# Side-chain chemistry at a nanobody interface with a DUF2812 protein

The site considered here, on the DUF2812 domain-containing protein from Clostridium beijerinckii, posed a mixed chemical problem. Aromatic and aliphatic side chains lay beside lysines and exposed backbone, so a binder had to cover nonpolar surface without stranding polar groups. All structures and binding effects described here were computed, not measured.

Target sequence: MFGTKYIMSKGLSFAEYEEMQMLSEYASRGWKLEKFAFMGYKLKKAEPEKLQYALDYRINPDEEYFSYFNEAGWTNVCSIGNIIHIFSAPEGTKKFILIMILK

Starting nanobody (VHH): QVQLQESGGGLVQAGGSLRLSCAASGGITSSYDMAWFRQAPGKAREFAAGINAEDGDADYEDSVKGRFTISRDNAKNTMYLQMNSLKPEDTAVYYCAAATRIRALLGGGLEGVDYWGKGTQVTVSS

Predicted structure:
């Protein structure tokens, strides 16, 4: 529709992995995650892109936290409450879980 | 005592406008995300518009974009929904909702809402 799309979360406690996959599917169709919205996500119309998404919990992280993931190819897309952080990376980038293990 | 009180509903002709208000009292503060949901006859309660407590950003269900505007007056602890270019399809009970940001996201769906108002009827005649 008008260049933005809202999607309600089914609940990160139950559906975290599935929702990260959902965000990847939307990105491949030209709808990229912009930010958290009321109980969900705001997506923005963009060129289709093959992206992976991942989520990490970290209370009040410093700049080094974000730089650590960025140096591995994972960019912080949005965060909520300075606690829940979603990152994206091009398809083919080293898996997020492997990056988390090394820190 | 925590309460959400909607007002401003009523009967209006297609093409008309209404403004809904939701006054929050008790423990509901400017730190809560707030939203309007609506429930048409025979349908599930659905998100219509929401406003993010952190940055005041608004999000809309596709069928209301460009016609509805959500806003918030933190000094009065009141949320508004300006509804323009109303259509018969907008006929529904409109509910005010408030949710703490992280809990709402973790719980998801209608179960993530902390407080509901009683609802206000909006009827749009053709």
């Amino acid at each position: 529709m008008f260049g933005t799309k809202y999607i309600m979360s089914k609940g990160l406690s139950f559906a975290e992995y599935e929702e990260m996959q959902m965000l990847s599917e939307y990105a491949s169709r030209g709808w990229k995650l912009e930010k958290f919205a009321f109980m969900g996500y705001k997506l923005k119309k963009a060129e289709p892109e093959k992206l992976q998404y991942a989520l990490d919990y970290r209370i009040n992280p410093d700049e080094e936290y974000f730089s650590y993931f960025n140096e591995a190819g994972w960019t912080n897309v949005c965060s909520i409450g300075n606690i829940i952080h979603i990152f994206s990376a091009p398809e083919g980038t080293k898996k997020f879980i492997l990056i988390m293990i090394l820190k | 005592q925590v309460q959400l009180q909607e007002s401003g509903g009523g009967l209006v002709q297609a093409g008309g406008s209404l403004r809904l208000s939701c006054a929050a009292s008790g423990g509901i503060t400017s730190s809560y995300d707030m939203a309007w949901f609506r429930q048409a006859p025979g349908k599930a309660r659905e998100f219509a518009a929401g406003i993010n407590a952190e940055d005041g950003d608004a999000d809309y269900e596709d069928s209301v974009k460009g016609r509805f505007t959500i806003s918030r007056d933190n000094a009065k602890n009141t949320m508004y929904l300006q509804m323009n270019s109303l259509k018969p399809e907008d006929t529904a009970v409109y509910y005010c909702a408030a949710a703490t940001r992280i809990r709402a996201l973790l719980g998801g769906g209608l179960e993530g809402v902390d407080y509901w108002g009683k609802g206000t009827q909006v009827t749009v005649s053709s």

Numbering is sequential along each chain and follows no antibody scheme. Each design was compared with its parent, the best design up to that point.

## 1. Position 34

Carrying M to L at position 34, the binder was predicted to bind about as well as the parent, which was retained. Both versions of this CDR1 residue only grazed target F38, so the nonpolar exchange probably mattered little to the interface.

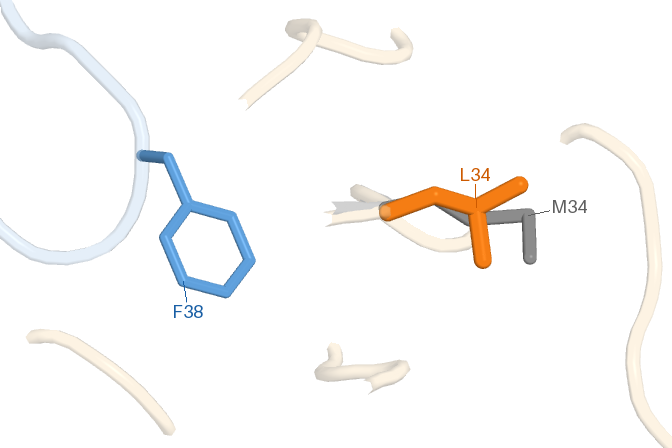
M to L at position 34 near target F38, with the old side chain gray, the new one orange and the target blue. These views use one predicted model apiece and draw its polar contacts as dashes; a bond that most other predictions lack is treated as absent in the text.

## 2. Position 57

The modeled complex suggested that D to W at position 57 greatly loosened binding, and the edit was dropped. In CDR2, D57 had formed salt bridges with target K35 and K42, whereas tryptophan only rested against K42. A neutral ring was apparently a poor substitute for a carboxylate between these lysines.

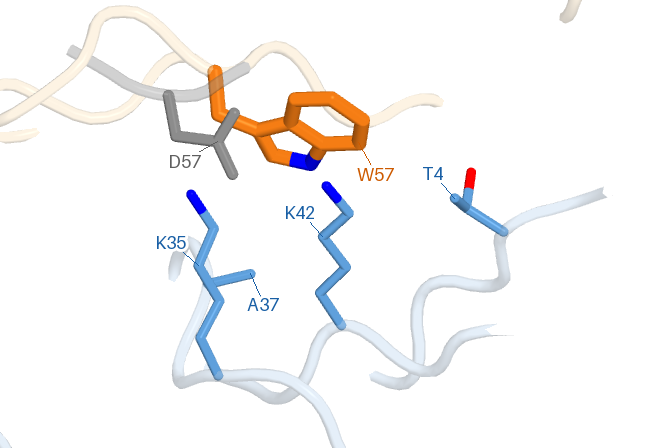
D to W at position 57, with target T4, K35, A37 and K42.

## 3. Position 59

Given D to Q at position 59, predicted binding stayed level, and the parent stood. This CDR2 residue still touched target Y6 and A37, but traded its salt bridge with target K42 for a hydrogen bond to the target backbone at F38. The gain may have offset the loss.

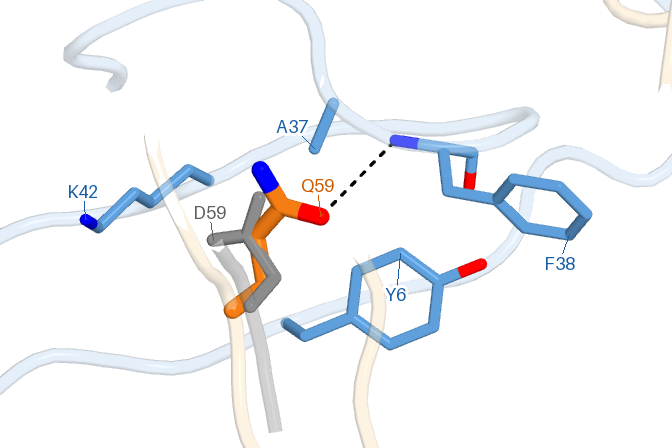
D to Q at position 59, with target Y6, A37, F38 and K42.

## 4. Position 59

With D to W at position 59, the binder was impaired in predicted binding, and the edit was discarded. Tryptophan lay against target Y6, A37 and F38 but gave up the salt bridge to target K42. Unlike glutamine, it made no replacement hydrogen bond, which may explain the difference.

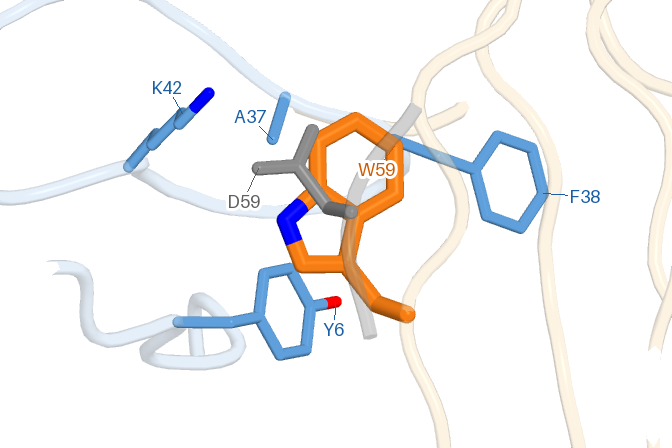
D to W at position 59, with target Y6, A37, F38 and K42.

## 5. Position 104

The model indicated that A to G at position 104 tightened binding, and this design became the parent. In CDR3, A104 had leaned on target M39. Glycine hardly reached that methionine, which instead gained contact with binder A99. Removing the methyl group may have let the loop settle more comfortably around it.

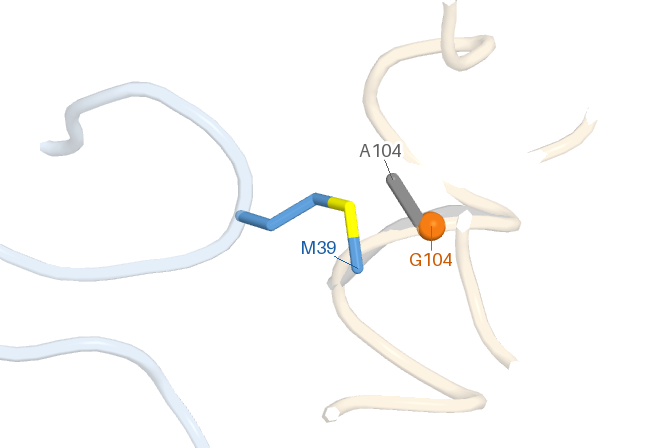
A to G at position 104, beside target M39.

## 6. Position 101

After R to I at position 101, computed binding dropped, so arginine was kept. Both side chains contacted target I80 from CDR3. Although isoleucine might seem the natural partner for an aliphatic residue, it did not help, and the contacts left the decline unexplained.

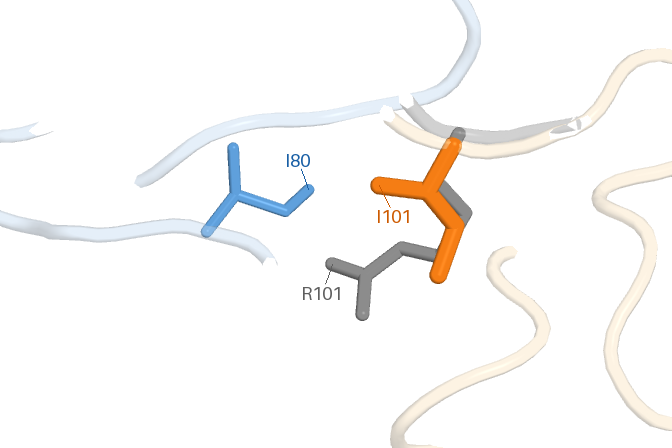
R to I at position 101, beside target I80.

## 7. Positions 104 and 109

Carrying G to R at position 104 and G to D at position 109, the binder was predicted to bind far more weakly, and neither edit was kept. Arginine hydrogen-bonded to the target backbone at A37 and touched target F38 and M39, while aspartate lost glycine's backbone hydrogen bond with target S9. Binder A99 also left target M39, and binder L106 lost its backbone bond to target L12. Larger, charged residues may have distorted CDR3, but their effects could not be separated.

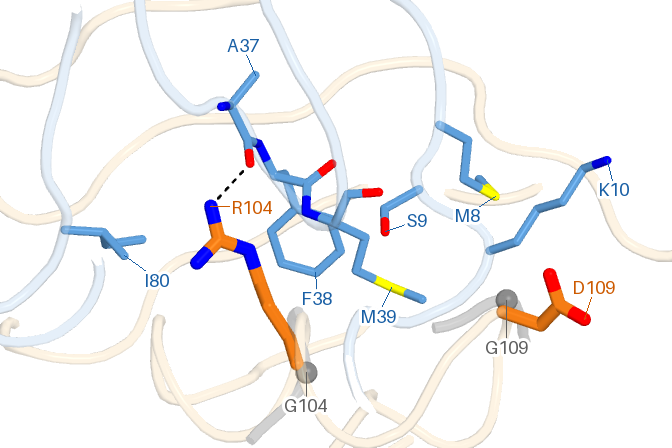
G to R at position 104 and G to D at position 109, with target S9, K10, A37, F38 and M39 among the residues drawn.

## 8. Position 104

The modeled complex suggested that G to Q at position 104 loosened binding, so glycine stayed. Glutamine added a hydrogen bond to the backbone of target M39, and binder D59 gained contact with target A37. However, binder A99 lost target M39, and binder L106 lost its backbone-to-backbone bonds with target L12 and S13. As with alanine, a side chain here seemed to compromise the fit of the loop.

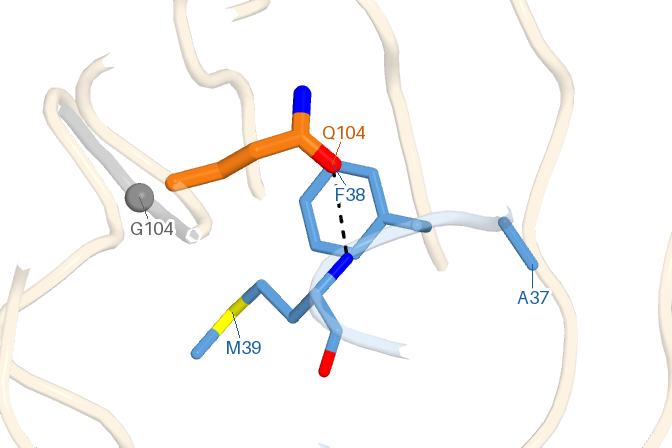
G to Q at position 104, with target A37, F38 and M39.

## 9. Position 35

Given A to D at position 35, predicted binding fell sharply, and the edit was rejected. This CDR1 residue still met target F38, but now presented a charge to the ring, probably at a high desolvation cost. Binder F47, A99 and L106 lost contact with target F38, M39 and Y57, respectively, although binder K65 reached target F2.

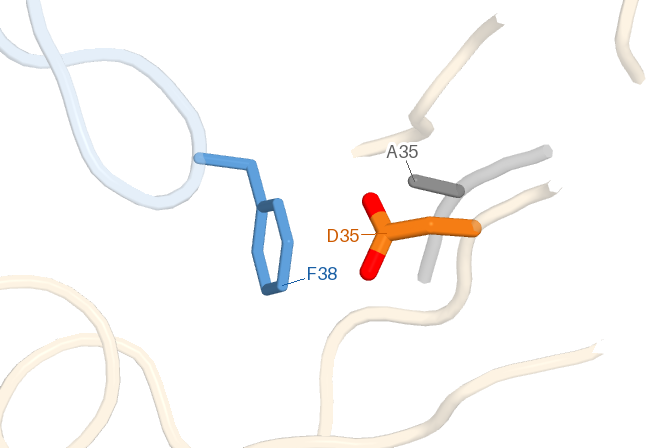
A to D at position 35, beside target F38.

## 10. Position 105

With L to P at position 105, the binder was impaired in computed binding, and the parent was retained. Leucine had nestled among target L12, F36, M39 and I80. Proline kept the backbone hydrogen bond to target L12 but none of that packing, presumably because its ring was too short. Binder I102 also lost target I84, and binder L106 lost its backbone bond to target L12.

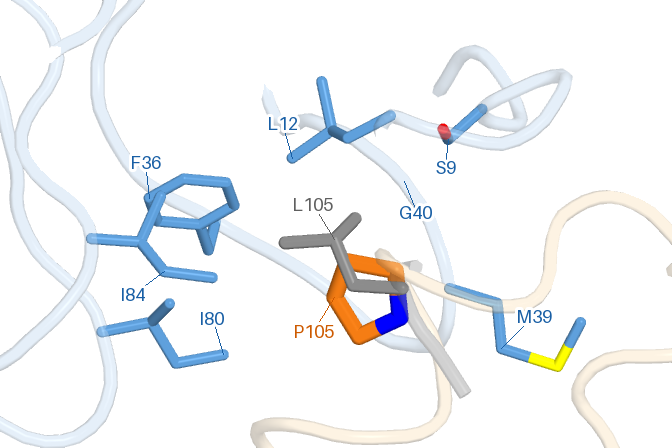
L to P at position 105, with target residues including L12, F36, M39 and I80.

## 11. Positions 35 and 113

Modeling indicated that A to P at position 35, together with V to L at position 113, greatly loosened binding. Both were dropped. The edited residues still touched target F38 and M39, respectively, but binder F37 and A99 parted from target F38, and binder D57 no longer packed against target K35. Proline may have disturbed the framework around the target phenylalanine, though neither edit was tested alone.

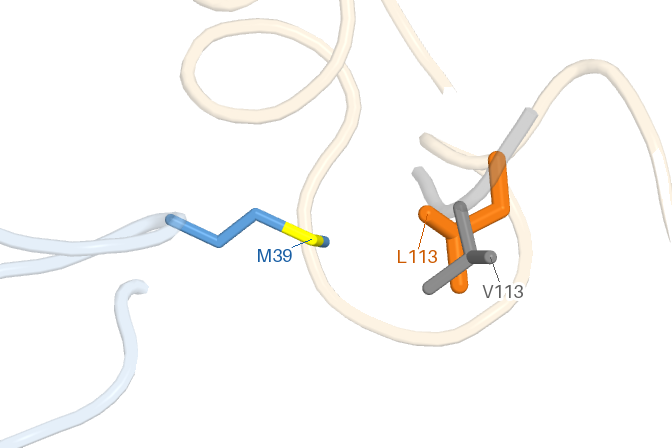
V to L at position 113, beside target M39.

## 12. Positions 106 and 113

After L to E at position 106 and V to I at position 113, predicted binding declined, and the parent stood. Glutamate preserved the backbone bonds to target L12 and S13 but replaced packing against target Y57 with a hydrogen bond. Isoleucine reached target F38 as well as M39, while binder A99 and D59 lost packing with target F38 and K42, respectively. Charge on a nonpolar patch was a plausible cost, but either edit could have been responsible.

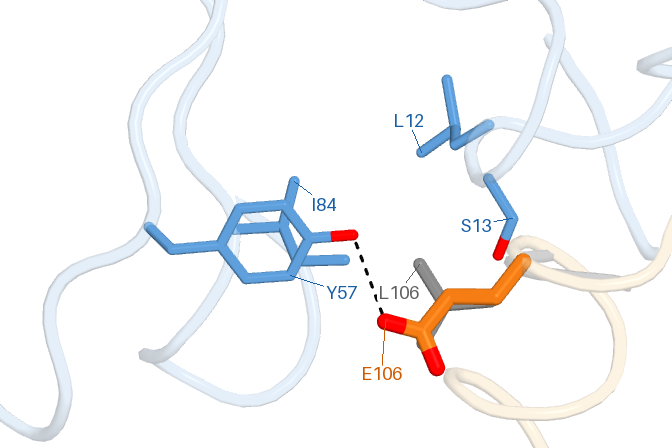
L to E at position 106, with target L12, S13, Y57 and I84.

## 13. Position 35

Carrying A to I at position 35, the binder was severely impaired in predicted binding, so alanine remained. Isoleucine touched target F38 and M39, and binder D59 gained contact with target F38. Yet binder F37, D57 and D59 lost packing with target F38, K35 and K42, respectively. Every replacement tried here was larger than alanine, suggesting that space was limiting even for a nonpolar residue.

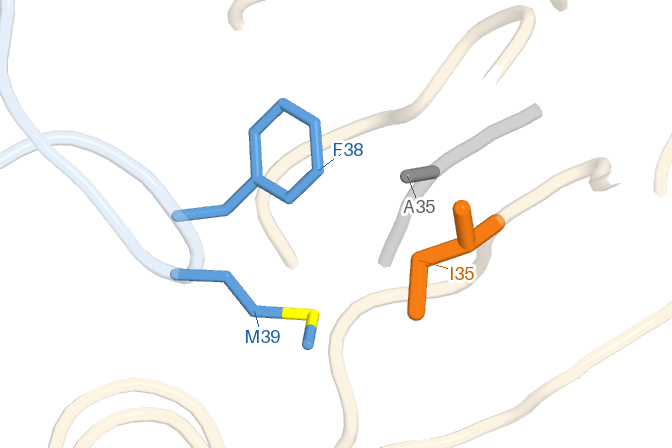
A to I at position 35, with target F38 and M39.

## 14. Positions 59 and 105

The modeled complex suggested that D to Y at position 59 with L to I at position 105 tightened binding, and the pair was carried forward. Tyrosine gave up the salt bridge but spread across target Y6, A37, F38 and K42, keeping a lysine contact that tryptophan had lacked. Isoleucine retained leucine's contacts and added target G40. Binder L106 gained target I84, whereas binder F37 lost target M8 and F38, and binder D57 lost packing with target K35. Closer nonpolar fit may have outweighed the losses, but neither edit could be credited alone.

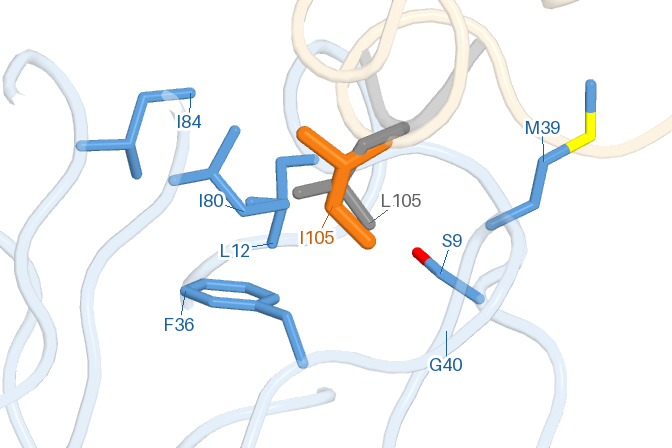
L to I at position 105, with target residues including L12, F36, M39, G40 and I80.

## 15. Position 107

Given G to Y at position 107, computed binding stayed about level, and the edit was not adopted. Glycine had only skirted target K10, G11 and F14. Tyrosine lay against that phenylalanine, and binder F37 regained target F38. The contacts did not explain why this added packing brought no benefit.

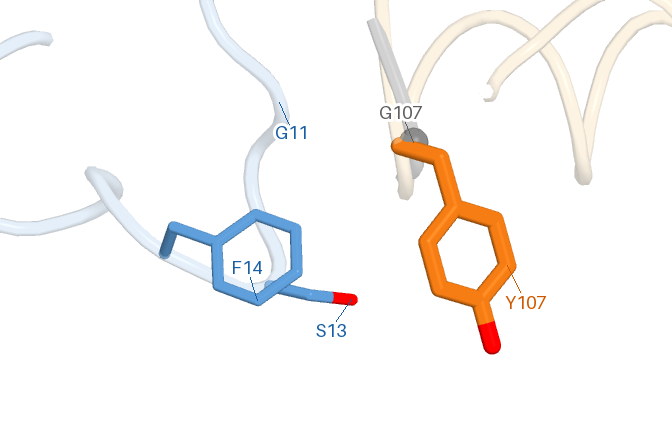
G to Y at position 107, with target G11, S13 and F14.

## 16. Position 109

With G to P at position 109, the binder was improved in predicted binding, and the edit was kept. In this parent, glycine merely brushed target M8, S9 and M39, without its earlier hydrogen bond. Proline pressed against target M8 and K10, and binder E111 gained contact with target F14. The ring probably supplied useful nonpolar surface and may also have stiffened CDR3.

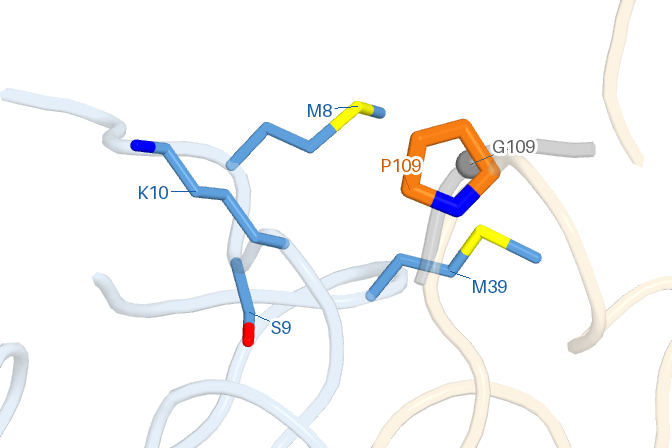
G to P at position 109, with target M8, S9, K10 and M39.

## The final design and what the target favored

Design 16 was the best overall, combining D to Y at position 59, A to G at position 104, L to I at position 105 and G to P at position 109. It was predicted to bind far better than the starting nanobody, and its interface was modeled with confidence.

Final sequence: QVQLQESGGGLVQAGGSLRLSCAASGGITSSYDMAWFRQAPGKAREFAAGINAEDGDAYYEDSVKGRFTISRDNAKNTMYLQMNSLKPEDTAVYYCAAATRIRGILGGPLEGVDYWGKGTQVTVSS

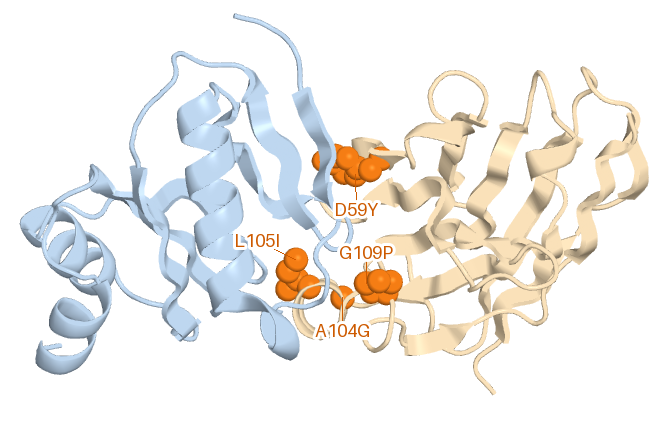
The final complex, with the target pale blue, the binder pale orange and side chains that differ from the start as orange spheres.

The predictions favored a binder that surrounded target F38 with D33, F47 and a small A35, and offered an acidic D57 to target K35. In CDR3, they favored aliphatic side chains at 105 and 106 against the patch formed by target L12, F36, M39, Y57, I80 and I84, with backbone hydrogen bonds to target L12 and S13. Elsewhere in the binder, glycine was preferred at 104, proline at 109 and arginine over isoleucine at 101. Tyrosine at 59 was supported only in combination with isoleucine at 105.

The predictions disfavored bulk or charge at binder position 35, tryptophan at 57 or 59, the side chains tried at 104, and proline at 105. New contacts were often insufficient when they came at the expense of the packing around target F38 or the backbone pairing of CDR3.